# Shaping a minibinder against SufE

The target is bacterial cysteine desulfuration protein SufE. Its binding site combines helical surfaces with a short stretch of strand and nearby loops. The binder is a helical miniprotein of 91 residues.

Target sequence: MQTLEEKKTELTAKLKQIPNKDERLKFIIEQGKAMPPMADKFKIDQFLVKGCISKAWLFPQLKDGRILFHADSEAMIVKGIIAILLQVYSEATPEEVLQEDGSFLADVGVTEHLSMNRRNGLANVLKMIQAYATAFKAQS

Starting binder: HLSKKEIKELKKLIKKLKKNVKELKKKYKELEKKIKNNPDGDDVEENEELAVEVYPAINVGIIYLIQYKEGIYDIERIAKLLKYMKKFLNQ

Predicted structure:
């Protein structure tokens, strides 16, 4: 099982090899298409990420001491960015999640594709990931 | 496979979980109202920190309730969540 840090390093290297902004956007959208859609029973208002203009749902499942994150969005770019986040954060321990603030997304140029409102929505997705990890850590 | 005793325990825990989810939703709404109504108040940071902890506890509780309807449950995890929820219900 790869650690969060190993997954982050691998993903960062892949993103840095993308030669320009247009190809990076294409990669982001392709990652969203690869993420399985959530079952409708989980697309409830309670799982909406607050402060996102485009609807995005996020919920966790603790399995074998690791958090499996599930997400979906009506906006293709938002879904793609969440898919990239979950490649790093999902199937990680609560402790690993809490140590990672998500700043690597700016370092690899993902946030430059986002309007200010969508950057705020991304910050709220990251806050929600951290909040779930805190809740699971407190239960151990 | 659960014994008769374990099934009775699970049903008791689920009843308590439903109650706690409802009460925490009310608490969360009260926290949101306090923050909105007095954004410069002395207690805003404390209320915001508490809201950040309460909201995911609600959502994990709802996930366990959904799983229970599908016959998927973990008595230990439900009990641990209920213990954690006491932190917010004694305010």
């Amino acid at each position: 099982m790869q650690t969060l840090e190993e997954k982050k390093t691998e993903l960062t290297a892949k993103l840095k090899q993308i030669p320009n902004k247009d190809e990076r956007l294409k990669f982001i959208i392709e990652q969203g298409k690869a993420m399985p859609p959530m079952a409708d029973k989980f697309k409830i208002d309670q799982f909406l990420v607050k402060g996102c203009i485009s609807k995005a749902w996020l919920f966790p499942q603790l399995k074998d001491g690791r958090i499996l994150f599930h997400a979906d969005s009506e906006a293709m770019i938002v879904k793609g960015i969440i898919a990239i986040l979950l490649q790093v954060y999902s199937e990680a321990t609560p402790e690993e999640v809490l140590q990672e603030d998500g700043s690597f997304l700016a370092d690899v140029g993902v946030t430059e594709h986002l309007s200010m409102n969508r950057r705020n929505g991304l910050a709220n997705v990251l806050k929600m990931i951290q909040a779930y990890a805190t809740a699971f850590k407190a239960q151990s | 496979h659960l014994s008769k005793k374990e099934i009775k325990e699970l049903k008791k825990l689920i009843k308590k979980l439903k109650k706690n989810v409802k009460e925490l939703k009310k608490k969360y709404k009260e926290l949101e109202k306090k923050i909105k109504n007095n954004p410069d108040g002395d207690d805003v940071e404390e209320n915001e920190e508490l809201a950040v902890e309460v909201y995911p506890a609600i959502n994990v509780g709802i996930i366990y309730l959904i799983q229970y309807k599908e016959g998927i449950y973990d008595i230990e995890r439900i009990a641990k969540l209920l213990k954690y929820m006491k932190k917010f219900l004694n305010q």

Binder helix 2 lies across target Q46, F47, Y132 and F136, while helix 3 sits near target Q139. All structures and binding changes here are computed by a model, not measured.

Each step mutates the running best, which changes only where stated. Residues belong to the binder unless marked as the target's.

## The rim of the interface

Step 1. K25, in helix 1, grazes target Q46. Does K25L weaken the interaction?

Result: No, the predicted interaction is essentially unaffected. Leucine also only brushes target Q46, suggesting a peripheral position.

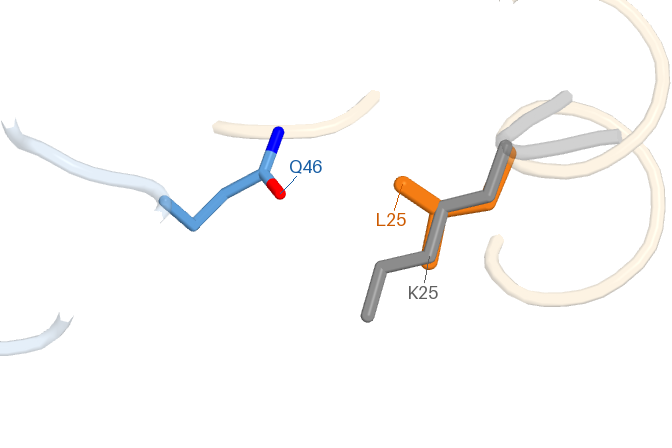
K25L near target Q46, with the old side chain gray, the new one orange and the target residue blue. In every panel, a dashed line is a polar contact in that particular model; the text goes by what most predictions agree on, which may be fewer bonds.

Step 2. In helix 2, E53 has no steady target contact and I66 rests on target F42. Does the binder bind better with E53L and I66W?

Result: Yes, predicted binding is far better, and this becomes the running best. L53 grazes target T134, W66 grazes target K41, and Y64 now meets target Q139. These modest contacts hardly explain the gain, and neither mutation can be credited alone.

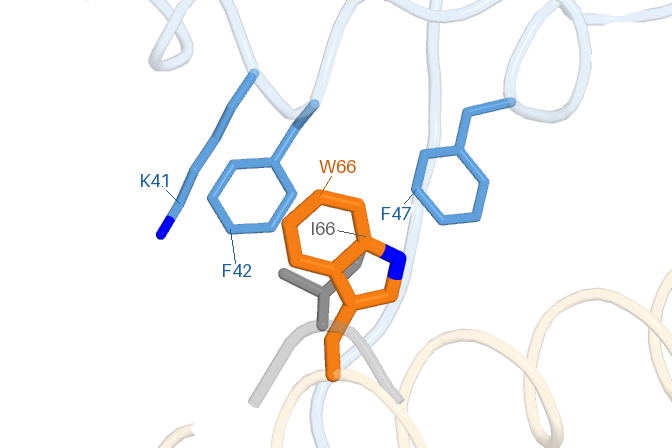
I66W with target K41, F42 and F47.

Step 3. Q67, in helix 2, lightly touches target Q61. Is Q67G affinity-enhancing, affinity-reducing or neutral?

Result: Affinity-reducing, in the model. The contact disappears, and flexible glycine may destabilize the helix.

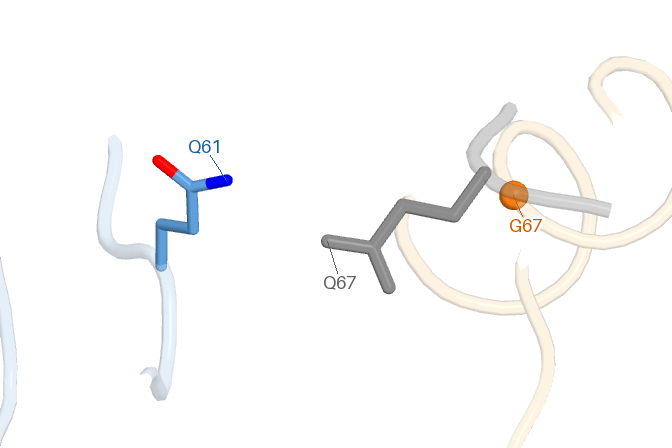
Q67G with target Q61.

Step 4. In helix 3, K80 contacts target Q139, and Y84 lies against target A135 and A138. Is K80M with Y84F an upgrade or a downgrade?

Result: A large predicted downgrade. Both positions keep their partners and M80 adds target A138, so the contacts do not explain it. Losing the charge, the hydroxyl or both may matter.

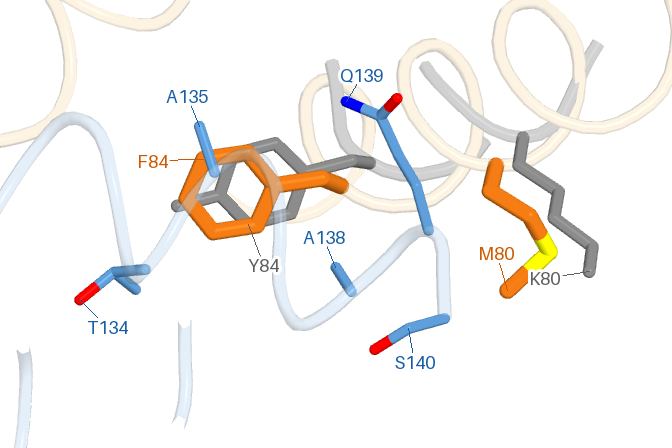
K80M and Y84F with target A135, A138 and Q139.

## The central face and its surroundings

Step 5. N59, in helix 2, hydrogen-bonds to target Q46 and Y132 and touches target F47. Does N59Y weaken the interaction?

Result: Yes, the predicted interaction is far weaker, with no reliable bound arrangement. Tyrosine is probably too large to preserve those bonds.

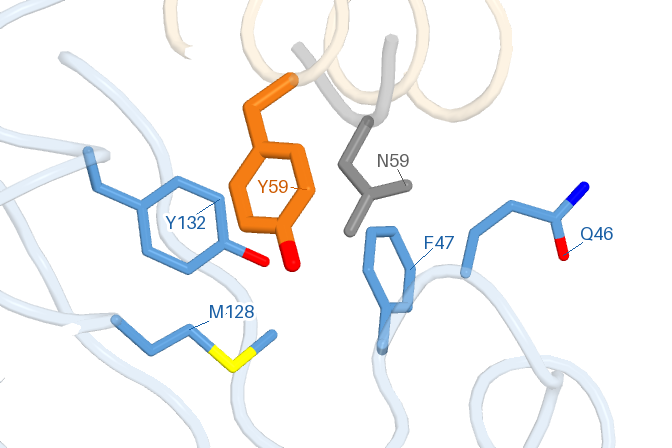
N59Y with target Q46, F47, M128 and Y132.

Step 6. R77, in helix 3, lies against target L62 and hydrogen-bonds to the backbone of target F136. Does the binder bind better with R77T?

Result: No, predicted binding is far worse, and the binder's placement becomes uncertain. Short, branched threonine probably cannot match arginine's reach.

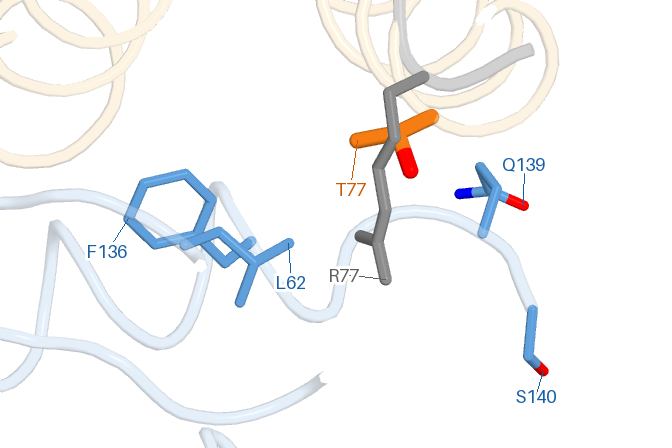
R77T with target L62, F136 and Q139.

Step 7. P56, in helix 2, sits against target A131 and Y132. Does P56L enhance affinity, reduce it or leave it unchanged?

Result: It sharply reduces predicted affinity, and the model cannot place the binder with confidence. Leucine may need more room than this spot offers.

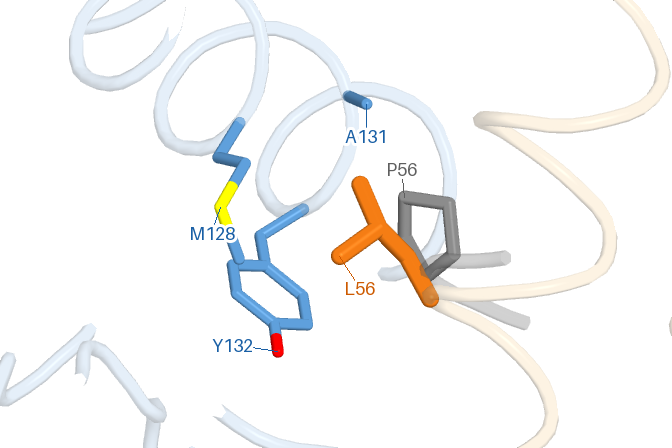
P56L with target M128, A131 and Y132.

Step 8. I58, in helix 2, only brushes target Q46. Is I58H an upgrade or a downgrade?

Result: A large predicted downgrade. H58 still grazes target Q46, but N59 loses a hydrogen bond to that residue and I62 loses contact with it. Isoleucine may help position its neighbours.

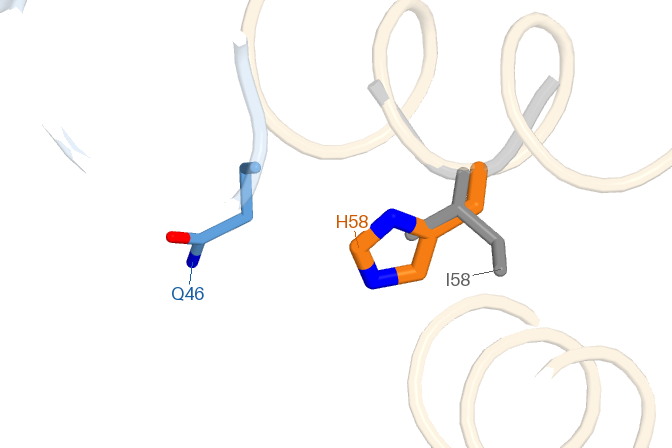
I58H with target Q46.

Step 9. E48, in helix 2, makes no lasting target contact. Does E48K weaken the interaction?

Result: No, the predicted interaction tightens, and E48K joins the running best. K48 has no steady partner either, though N59 regains packing against target Q46. The charge reversal may act at a distance, but the contacts leave the cause open.

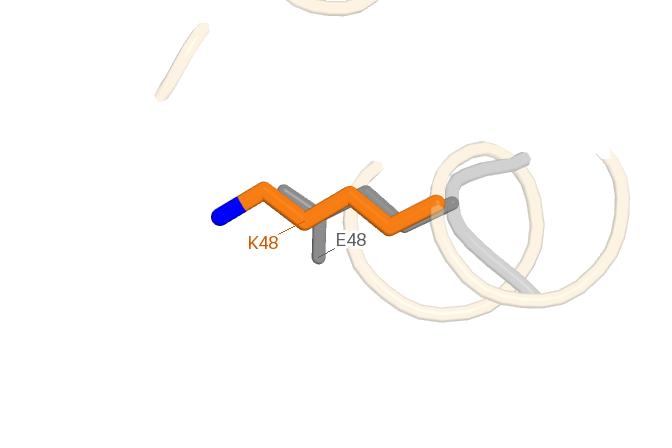
E48K, with no target residue close enough to draw.

Step 10. N59 hydrogen-bonds to target Q46 and Y132, while I63, a turn along, meets target F47, F59 and P60. Does the binder bind better with N59F and I63V?

Result: No, modelled binding is far worse, with no dependable placement. Phenylalanine cannot make asparagine's side-chain hydrogen bonds and valine offers less nonpolar surface, so either could contribute.

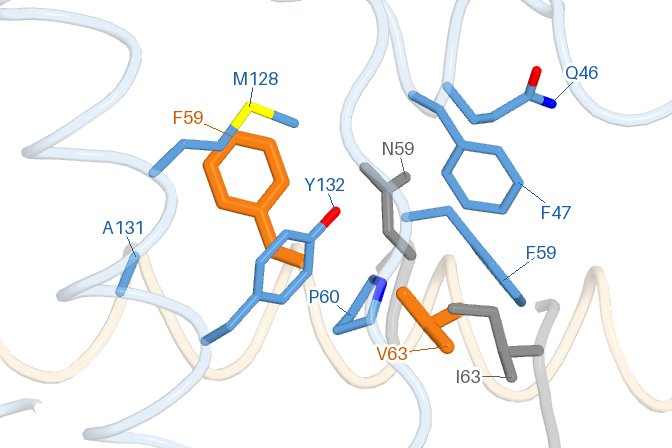
N59F and I63V with target Q46, F47, F59, P60 and Y132.

Step 11. In helix 2, Y55 hydrogen-bonds to the target backbone at D45, Q46 and L48 and touches target K50 and M128. V60 contacts target Y132 and F136. Is Y55E with V60I affinity-enhancing, affinity-reducing or neutral?

Result: Neutral, by prediction. E55 loses the backbone bonds but forms a salt bridge with target K50, which may compensate. I60 keeps valine's partners.

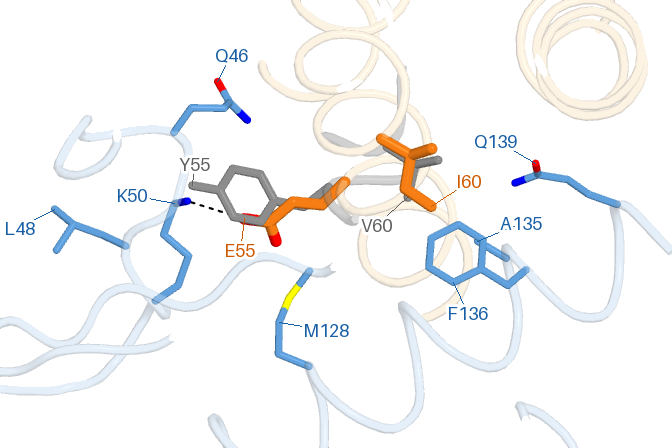
Y55E and V60I with target Q46, K50, M128 and F136.

## The flanking contacts

Step 12. In the running best, W66 lies against target F42, I44 and F47. Is W66F an upgrade or a downgrade?

Result: A predicted downgrade, despite new salt bridges elsewhere. F66 keeps both aromatic partners but loses target I44, and N59, V60 and I63 also lose some packing. The larger tryptophan ring probably covers this patch better.

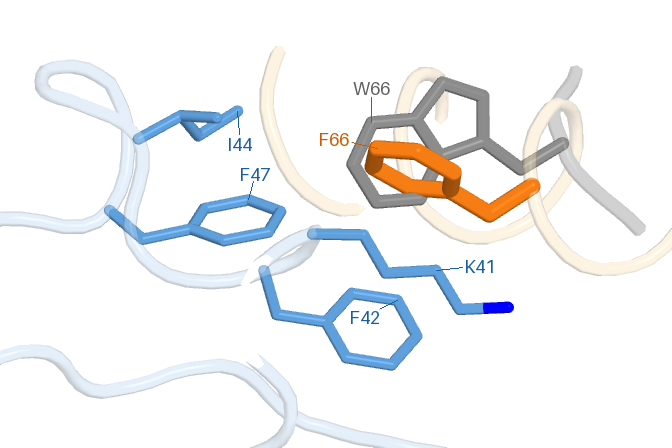
W66F with target K41, F42, I44 and F47.

Step 13. R77 now rests against target L62 and Q139. Does R77L weaken the interaction?

Result: Yes, it weakens the modelled interaction. Leucine keeps target L62 but loses target Q139. Together with R77T, this suggests a preference for a long side chain with a polar tip.

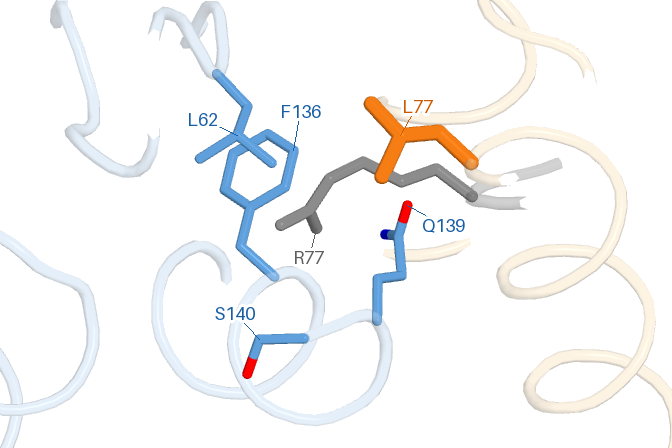
R77L with target L62, F136 and Q139.

## Along binder helix 2

Step 14. V60 nestles against target Y132 and F136. Does the binder bind better with V60Y?

Result: No, predicted binding is far worse. Y60 reaches target P60, L62 and A135 and hydrogen-bonds to the backbone of target Y132. However, it leaves target F136, while I63 loses target P60 and Y64 loses target Q139. The bulky ring probably displaces its neighbours.

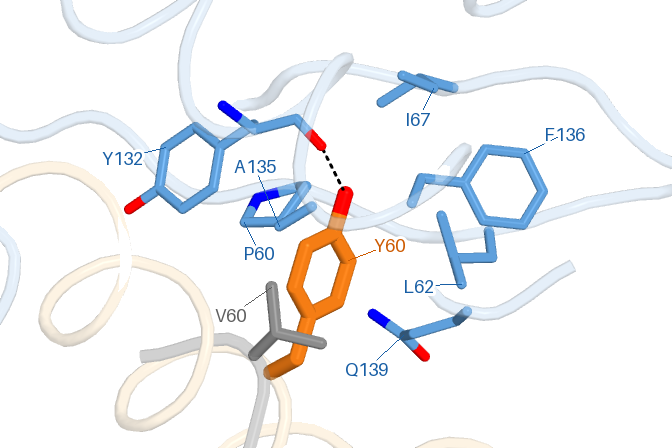
V60Y with target P60, L62, Y132, A135 and F136.

Step 15. P56 still touches target A131 and Y132. Is P56A affinity-enhancing, affinity-reducing or neutral?

Result: Strongly affinity-enhancing in the model, so P56A joins the running best. Alanine keeps both contacts, while V52, L53 and Y64 gain target K127, A131 and F136, respectively. It probably relieves proline's strain on the helix without adding leucine's bulk.

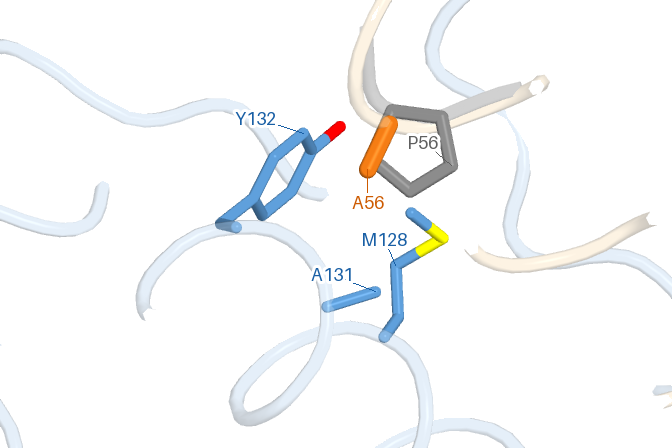
P56A with target M128, A131 and Y132.

Step 16. Y55 bonds to the target backbone and touches target K50 and M128. F88, in helix 3, has no steady target partner. Is Y55R with F88L an upgrade or a downgrade?

Result: Neither; the prediction is a sideways move. R55 loses target M128 and brings a like charge near target K50, but keeps the backbone bonds, which may suffice. L88 stays off the interface.

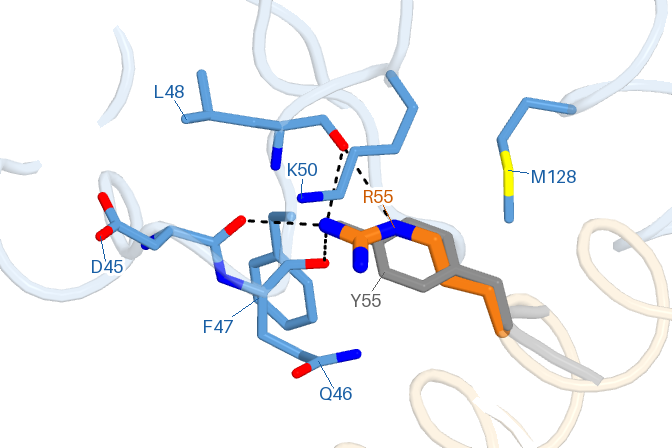
Y55R with target D45, Q46, L48, K50 and M128.

Step 17. N59 still hydrogen-bonds to target Y132 and to both the backbone and side chain of target Q46. Does N59H weaken the interaction?

Result: No, computed binding is essentially unaffected. Histidine retains the bonds to target Y132 and the target Q46 backbone. Its compact polar ring apparently fits where larger rings do not.

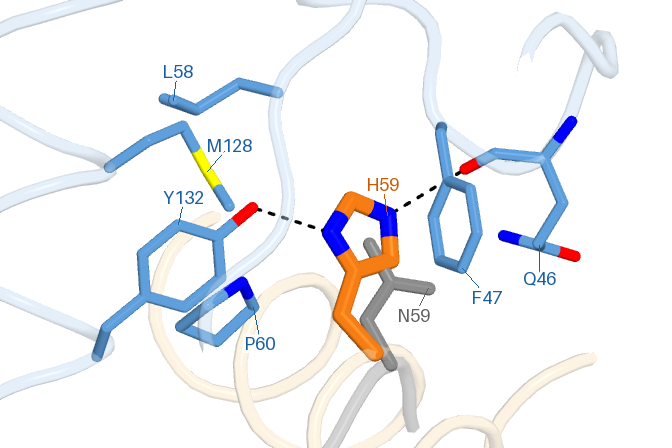
N59H with target Q46, F47 and Y132.

Step 18. V52 contacts target K127 and M128, and L53 contacts target A131 and T134. Does the binder bind better with V52L and L53M?

Result: No, predicted binding is about the same. L52 adds target A131 while M53 loses steady contact, so the changes may offset each other.

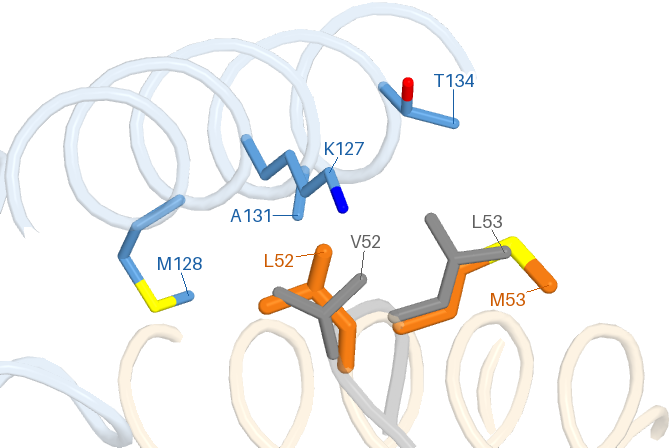
V52L and L53M with target K127, M128, A131 and T134.

Step 19. Y55 bonds to the target backbone at D45, Q46 and L48. Is Y55E alone affinity-enhancing, affinity-reducing or neutral?

Result: Neutral, in the model. Glutamate keeps target M128 and again trades the backbone bonds for a salt bridge with target K50, apparently an even exchange without V60I too.

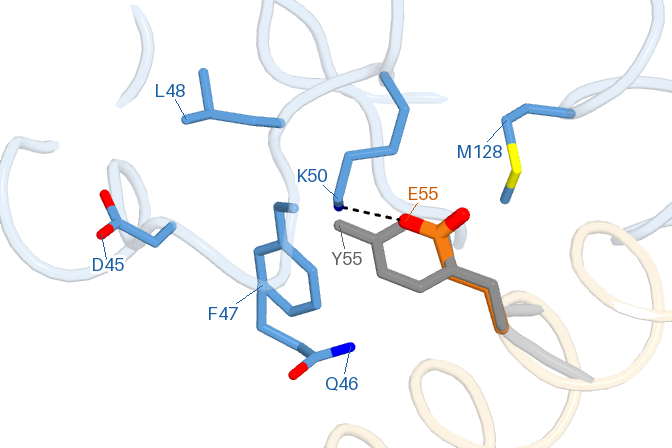
Y55E with target D45, Q46, L48, K50 and M128.

## The whole interface

The best design, from step 15, carries E48K, E53L, P56A and I66W. It is predicted to bind far better than the start, with a confidently modelled interface.

Final binder: HLSKKEIKELKKLIKKLKKNVKELKKKYKELEKKIKNNPDGDDVEENKELAVLVYAAINVGIIYLWQYKEGIYDIERIAKLLKYMKKFLNQ

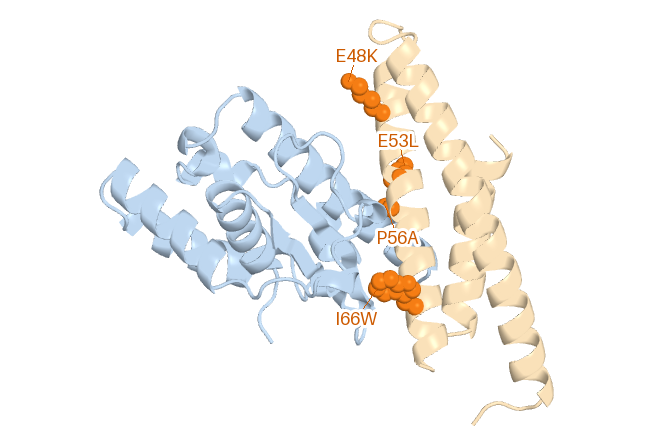
The final complex, with the target pale blue, the binder pale orange and side chains that differ from the start as orange spheres.

The predictions favor a closely fitting helix 2. That means small alanine at 56 against target A131 and Y132, and asparagine or histidine at 59 to hydrogen-bond with target Q46 and Y132. Medium-sized nonpolar residues at 60 and 63 meet the target's aromatic rings.

Around this centre, they favor tryptophan at 66 near target F42, arginine at 77 between target L62 and Q139, and lysine over glutamate at 48. Position 55 accepts either backbone hydrogen bonds or a salt bridge to target K50, and 52 and 53 tolerate the nonpolar pair tried.

The predictions argue against bulky replacements at 56, 59 and 60, histidine at 58, glycine at 67, shorter side chains at 77, and K80M combined with Y84F.